# A nanobody against a Pseudovibrio helix-turn-helix protein

The surface this nanobody covers is mostly helical, with a patch of leucine and tryptophan side chains bordered by glutamates, lysines and an asparagine. It belongs to a helix-turn-helix domain protein from Pseudovibrio. Every complex described here is a computed model, and every binding outcome is a prediction rather than a measurement.

Target sequence: MEDNVPTPELEPEQTQPRAILDGWMTRAELAKELGVCVDTLGRWQTMRIGPPCVRTGRRVFYRRASVIEWLKQKEIRENRISNL

Starting nanobody: QVQLQESGGGLVQAGGSLRLSCAASGNISSFASMGWYRQAPGKERELVASIYRSGITVYADSVKGRFTISRDNAKNTVYLQMNSLKPEDTAVYYCAASKPSSGRGASSPLGPMKYWGQGTQVTVSS

Predicted starting complex, target first:
């Protein structure tokens, strides 16, 4: 079955549904999106301050919705205290 | 030296729509995030929506599905489209921007909001 999503501005690899990529990210993918090192995500996980993640075998995955909620809560917290 | 200037506020009936704009004097791609906060009389300033450098957007639960944040890097402008407005949305809306947080002790990719606009009043009548 052919993918009928046109991709004029998208990366060449969206042959797979964006729903799969929208659901989960590897640590490397998330690090790239957040602009941090992979090691930073590891440290945040160890300190229990990072986004929620799931270990599946040797890999760590992050649910995109959970990362978005985590970012929201971090921004709320940062700006309630230091604002004004 | 960064300045943020809001526009687009006003009076609207419940169920109506408004679009806020926030023009920045500097290059907005250098910010970690830009967003909208609001403050109603007697209440604390609260997050409405933010858009991050990566394109990730976040919304307060009370506005999710009704408001949309977007940006135009070429115009150095961030927008807040507000649909299905309710009287509870009445507040002064502020544009804000933060710089990246990258120090060793950082607990998030964001620093606190460092730059704030003057605010624009949004009033939703019932």

Numbering runs sequentially along each chain, without an antibody scheme. At the start, binder Tyr37 in the framework and Ser50 and Tyr52 in the CDR2 loop all hydrogen-bond to target Glu75. Binder Val58 rests against target Ile68 and Lys72, while Pro109 in the CDR3 loop covers target Leu34, Trp44, Trp70 and Leu71.

## Along the target's C-terminal helix

When you put P112T into the binder, predicted affinity rises, and this mutant becomes the working design. The CDR3 proline only grazes target Glu78, Asn79 and Ser82, and threonine grazes the first two. The larger changes lie elsewhere: the backbone of binder Gly111 gains a hydrogen bond to target Asn79 and binder Leu110 meets target Leu34, though backbone bonds to target Lys72 and Trp44 disappear. Removing proline's rigid ring may let the loop settle more comfortably.

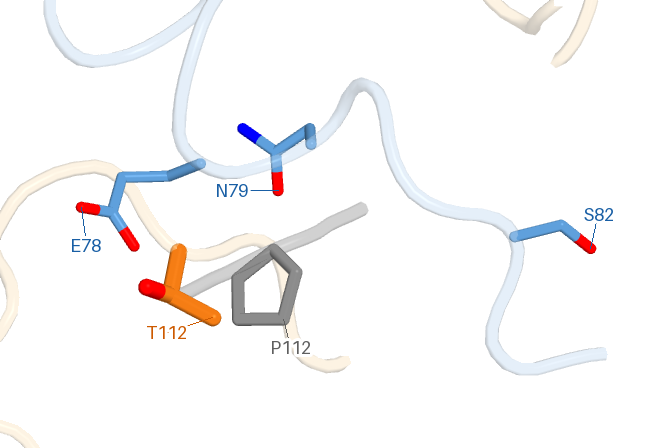
P112T beside target Glu78, Asn79 and Ser82, with the old side chain gray, the new one orange and target residues blue. Throughout, dashed lines are the polar contacts of just the one model drawn; a bond that most other predictions lack is treated as absent in the text.

For Y52F, the computed result is a large loss of binding relative to the working design. Binder Tyr52 lies against target Leu71 and hydrogen-bonds to Glu75, whereas the phenylalanine mutant cannot be placed reliably on the target. The swap removes only a hydroxyl, which suggests that its bond to the carboxylate is an anchor.

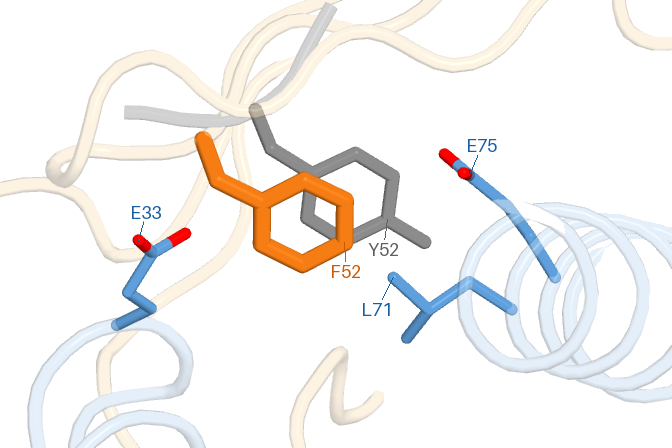
Y52F with target Glu33, Leu71 and Glu75.

The I56R mutant is predicted to bind far worse. Ile56 in CDR2 sits against target Glu33, so arginine might seem a natural partner, yet no trustworthy complex emerges. A long, charged side chain may fit poorly where a compact hydrophobic one sat.

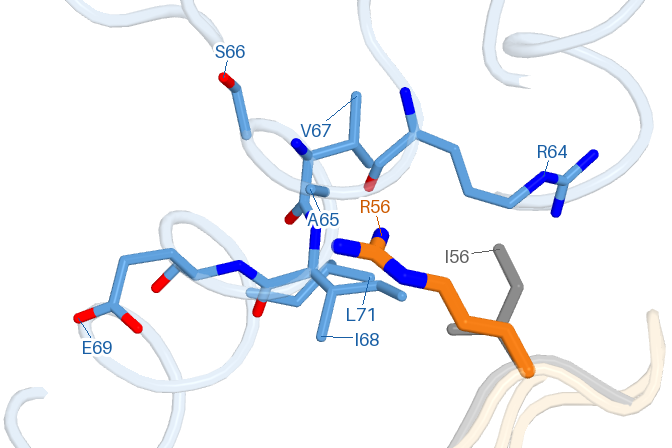
I56R laid onto the earlier design's pose, near target Arg64, Val67, Ile68 and Leu71.

The mutant combining S50H, T57L, S101T and L110G is expected to bind less avidly than the working design. In CDR2, His50 touches target Glu75 without serine's hydrogen bond. In CDR3, Gly110 gives up leucine's contacts with target Leu34, Trp44, Trp70 and Leu71. Binder positions 57 and 101 have little contact before or after. The lost bond and the lost hydrophobic cover are both plausible causes, but this mutant cannot separate them.

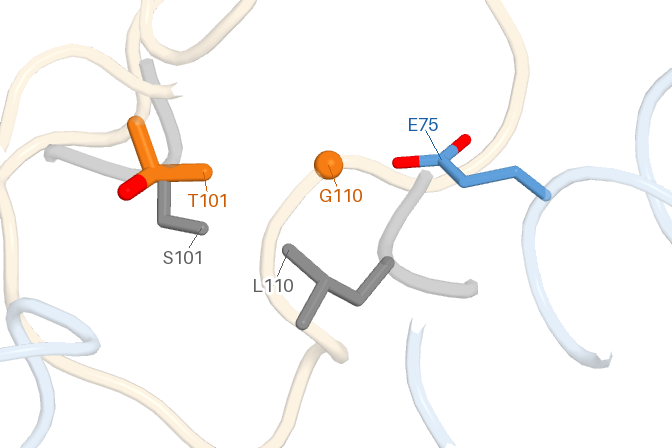
L110G and S101T with target Glu75, the old binder laid onto the new pose.

## The middle of CDR3 and the flanks of CDR2

With S107A in place, the binder matches the working design in predicted binding, and the swap is not kept. Ser107 in CDR3 has no consistent partner, and alanine merely brushes target Ile49, so the hydroxyl seems to contribute little.

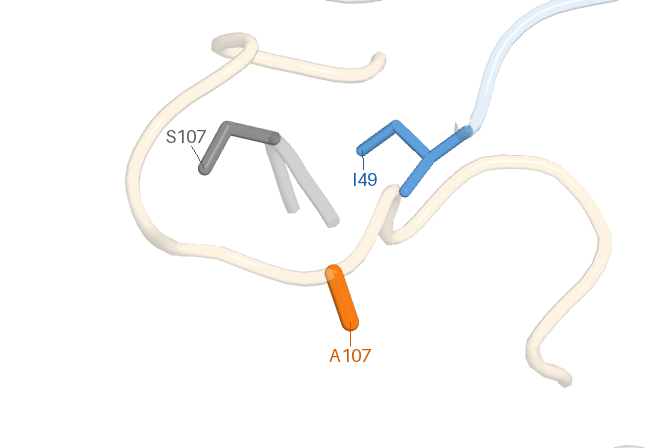
S107A near target Ile49, the old binder laid onto the new pose.

The modelled outcome of V58Y is a large loss of binding. Val58 in CDR2 nestles among target Ile68, Leu71 and Lys72, and with tyrosine the binder finds no convincing position. A space that suits valine probably cannot hold a large aromatic ring.

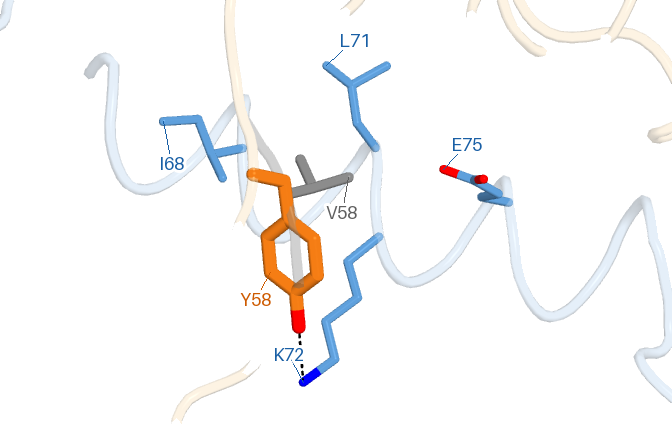
V58Y with target Ile68, Leu71, Lys72 and Glu75.

When you put S50R into the binder, predicted affinity falls sharply. Binder Ser50 hydrogen-bonds to target Glu75. Arginine could in principle form a salt bridge there, but the mutant has no dependable binding arrangement. Together with the earlier histidine, this suggests that small size matters more here than opposite charge.

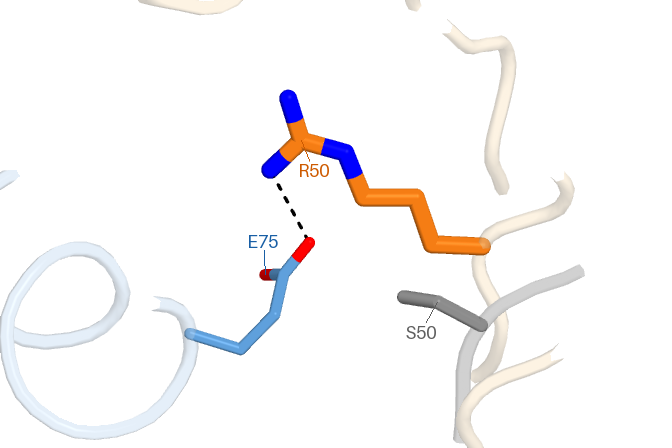
S50R with target Glu75.

For S101L, the computed result is parity with the working design, which keeps its serine. This CDR3 residue skims target Gly35 and Val36, and leucine skims Leu34 and Gly35. Extra hydrophobic surface presumably earns little unless it becomes buried.

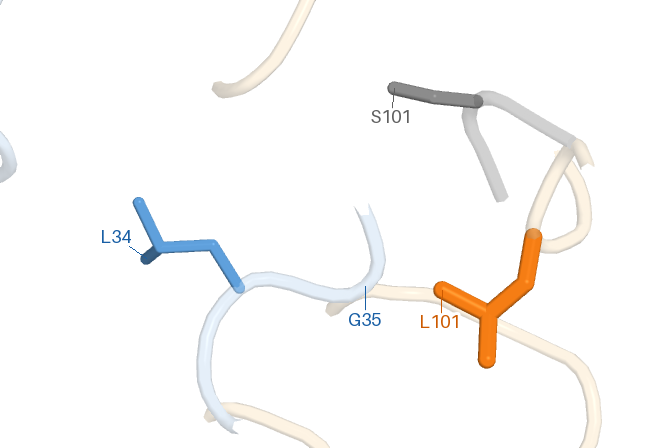
S101L near target Leu34 and Gly35, the old binder laid onto the new pose.

The Y59R mutant is predicted to bind about equally well and is set aside. At this end of CDR2, tyrosine and arginine both make only glancing contact with target Lys72, which may be why the added positive charge carries no evident cost.

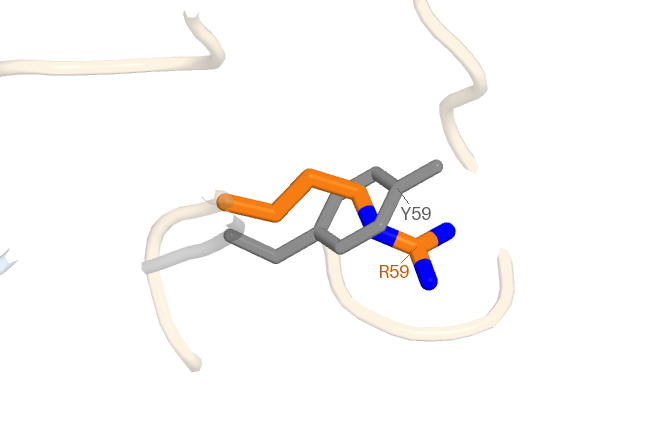
Y59R, with no target residue close enough to be drawn.

## Around target Glu33 and the neighboring loops

The S54L mutant is expected to bind far more avidly, and it becomes the working design. Ser54 in CDR2 lies against target Glu33. Leucine reaches both Lys32 and Glu33, and its backbone hydrogen-bonds to Glu33. Lysine and glutamate carry their charges on hydrocarbon stems, which a leucine can cover.

The interface also shifts more widely. Binder Tyr52 gains contacts with target Glu33 and Leu34, and framework Arg45 forms a backbone hydrogen bond with target Arg80, while binder Leu47, Val58 and Leu110 each lose a contact. The gain may therefore reflect better seating of CDR2 as a whole.

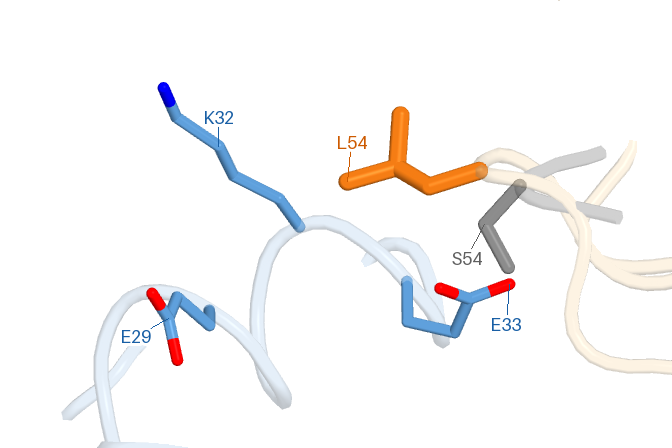
S54L with target Glu29, Lys32 and Glu33.

With T57K in place, the binder is predicted to match the new working design, so Thr57 stays. Either side chain at this CDR2 position scarcely reaches target Ile68. Contacts elsewhere are traded with no apparent net effect: binder Leu110 regains target Leu34, for example, while binder Pro109 leaves target Trp44 and Ile49.

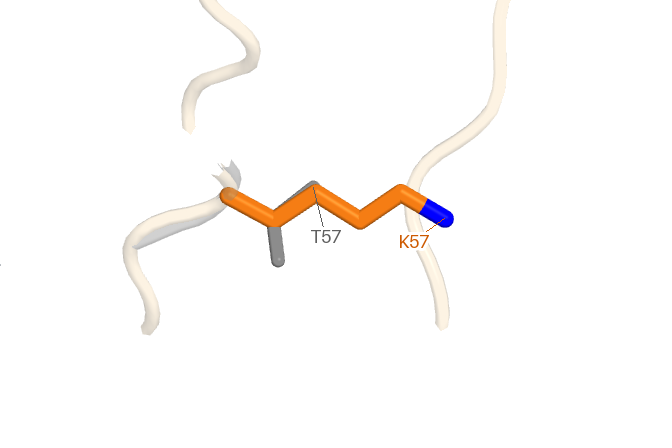
T57K, with no target residue within drawing range.

The modelled outcome of S107A, now alongside Leu54, is no change in binding, and the working design stays as it is. Serine's faint contact with target Glu78 gives way to alanine's faint contact with Ile49, again suggesting a peripheral position.

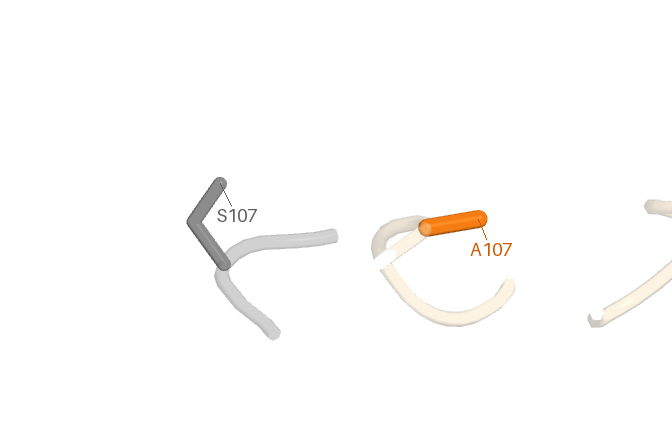
S107A, the old binder laid onto the new pose, with no target residue near enough to show.

When you put R53M, T57S, G105V and M113T into the binder together, predicted affinity holds, and none is carried forward. In CDR2, Met53 loses arginine's hydrogen bond to the backbone of target Lys32 but keeps the backbone-to-backbone bond with Glu33, which needs no particular side chain. In CDR3, Thr113 loses methionine's hold on target Asn79, while binder Arg45 gains hydrogen bonds to that residue. Binder positions 57 and 105 remain marginal. The swaps may each be harmless, or their effects may cancel.

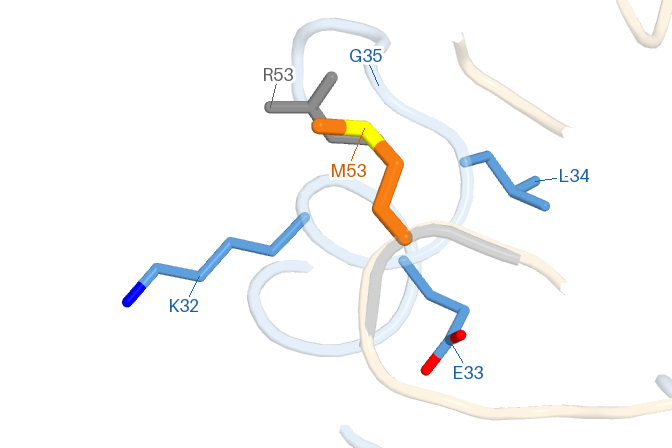
R53M with target Lys32, Glu33, Leu34 and Gly35.

For I56Y, the computed result is a large loss of binding. Binder Ile56 now fits against target Met25 and Glu33, with a backbone hydrogen bond to the latter, and the tyrosine mutant yields no reliable complex. Arginine and tyrosine differ chemically, but both are larger and more polar than isoleucine, which points to a snug site for an aliphatic side chain.

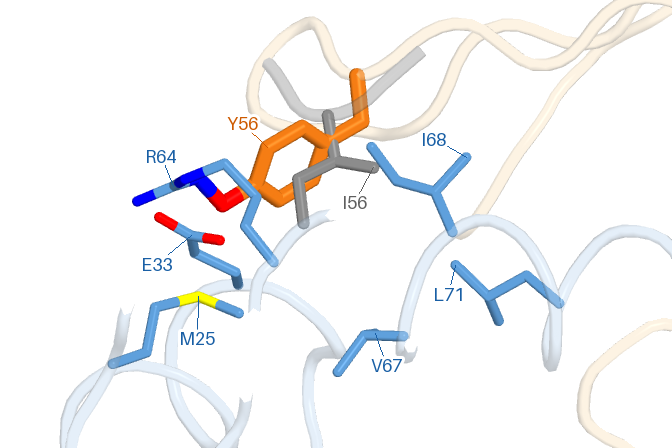
I56Y among target Met25, Glu33, Arg64, Val67, Ile68 and Leu71.

## CDR3 and the target's tryptophan face

The mutant carrying Y52D, S108T, L110Q and T112I is predicted to bind far worse. Its placement is too uncertain to read new contacts from. In the working design, binder Tyr52 touches target Glu33, Leu34 and Leu71 and bonds to Glu75, and binder Leu110 covers target Trp44 and Trp70. Binder Thr112 rests on target Glu78, which binder Ser108 just reaches. Aspartate would remove the ring and put negative charge near two glutamates. Given Y52F, that could be enough, although the other swaps may contribute.

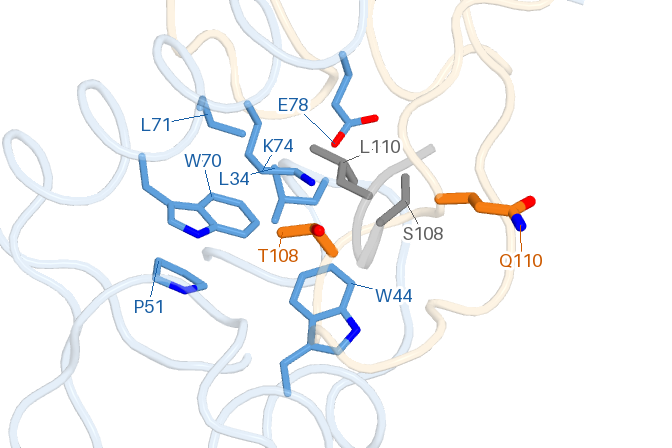
L110Q and S108T laid onto the earlier design's pose, near target Leu34, Trp44, Trp70, Lys74 and Glu78.

The G105Y mutant is expected to bind about as well as the working design and is not adopted. Gly105 in CDR3 lies at the edge of target Ile49, and tyrosine finds no lasting partner. Like valine before it, the ring is probably tolerated because it stays outside the interface.

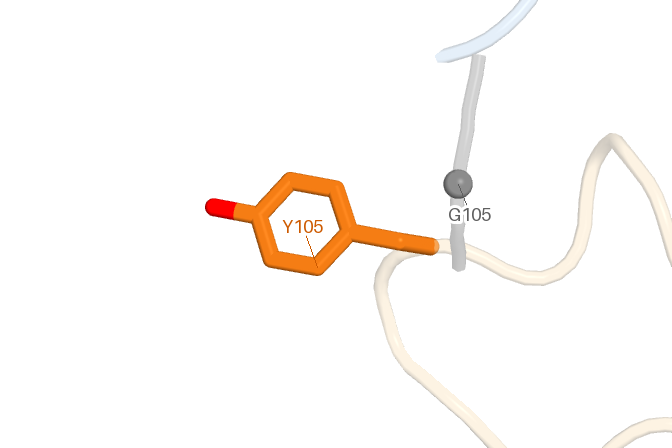
G105Y, the old binder laid onto the new pose, with no target residue close enough to appear.

With S102T in place, the binder equals the working design in predicted binding, and the working design is unchanged. The backbone of Ser102 in CDR3 hydrogen-bonds to target Thr40, whereas threonine makes no persistent contact. That bond appears dispensable.

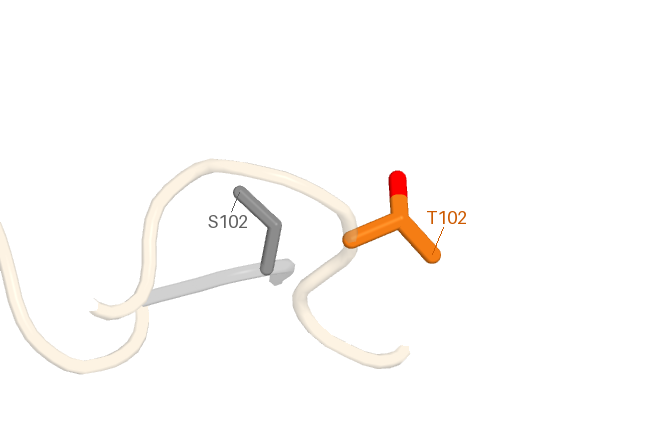
S102T, with no target residue near enough to draw.

The modelled outcome of combining S102T, S107A, T112E and M113I is improved binding, and all four CDR3 swaps are kept. Glu112 preserves threonine's contact with target Glu78 and adds a salt bridge to target Lys74, although it also brings a like charge close to Glu78. Binder Thr102 loses the bond to target Thr40, and binder Ala107 lightly touches target Trp44, Met47 and Ile49. Binder Ile113 releases target Asn79, which gains a bond from binder Arg45 and loses one from Tyr37. A salt bridge between framework Glu44 and target Arg80 also goes.

S102T and S107A are each neutral alone, and a similar rearrangement around target Asn79 accompanies the neutral mutant containing M113T. The new salt bridge is thus a reasonable explanation, but no mutant isolates T112E, so the gain belongs to the combination.

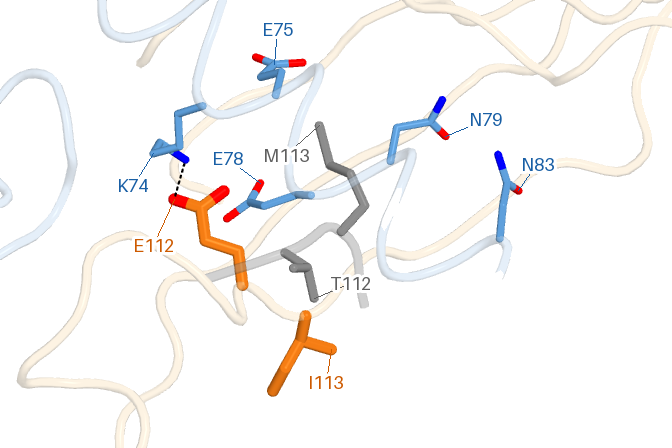
T112E and M113I with target Lys74, Glu75, Glu78, Asn79 and Asn83.

## The whole interface

This last mutant is the best design overall and is predicted to bind far better than the starting nanobody. It carries S54L, S102T, S107A, P112E (by way of threonine) and M113I.

Final sequence: QVQLQESGGGLVQAGGSLRLSCAASGNISSFASMGWYRQAPGKERELVASIYRLGITVYADSVKGRFTISRDNAKNTVYLQMNSLKPEDTAVYYCAASKPSTGRGAASPLGEIKYWGQGTQVTVSS

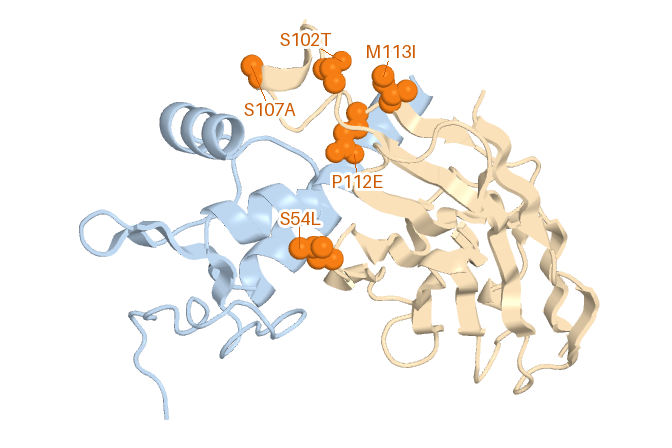
The final complex, with the target pale blue, the binder pale orange and the side chains that differ from the start as orange spheres.

The predictions favor a binder anchored through CDR2. Target Glu75 wants hydroxyl partners: a small serine at binder position 50 and a tyrosine at 52, supported by framework Tyr37. Compact, branched hydrophobic residues suit binder positions 56 and 58, near target Met25 and Ile68. Leucine at 54, lying across target Lys32 and Glu33, gives the clearest predicted gain from a single swap.

In CDR3, the favored design keeps Pro109 against the target's tryptophans and Leu110 beside it, though neither is tested alone. At binder position 112, the predictions prefer threonine to proline, and the best combination has a glutamate facing target Lys74. Binder positions 57, 59, 101, 102, 105 and 107 accept changes with little predicted effect. The things to avoid are losing the Tyr52 hydroxyl, putting bulky side chains at 50, 56 or 58 even when their charge looks complementary, and, less certainly, stripping away the hydrophobic side chain at 110.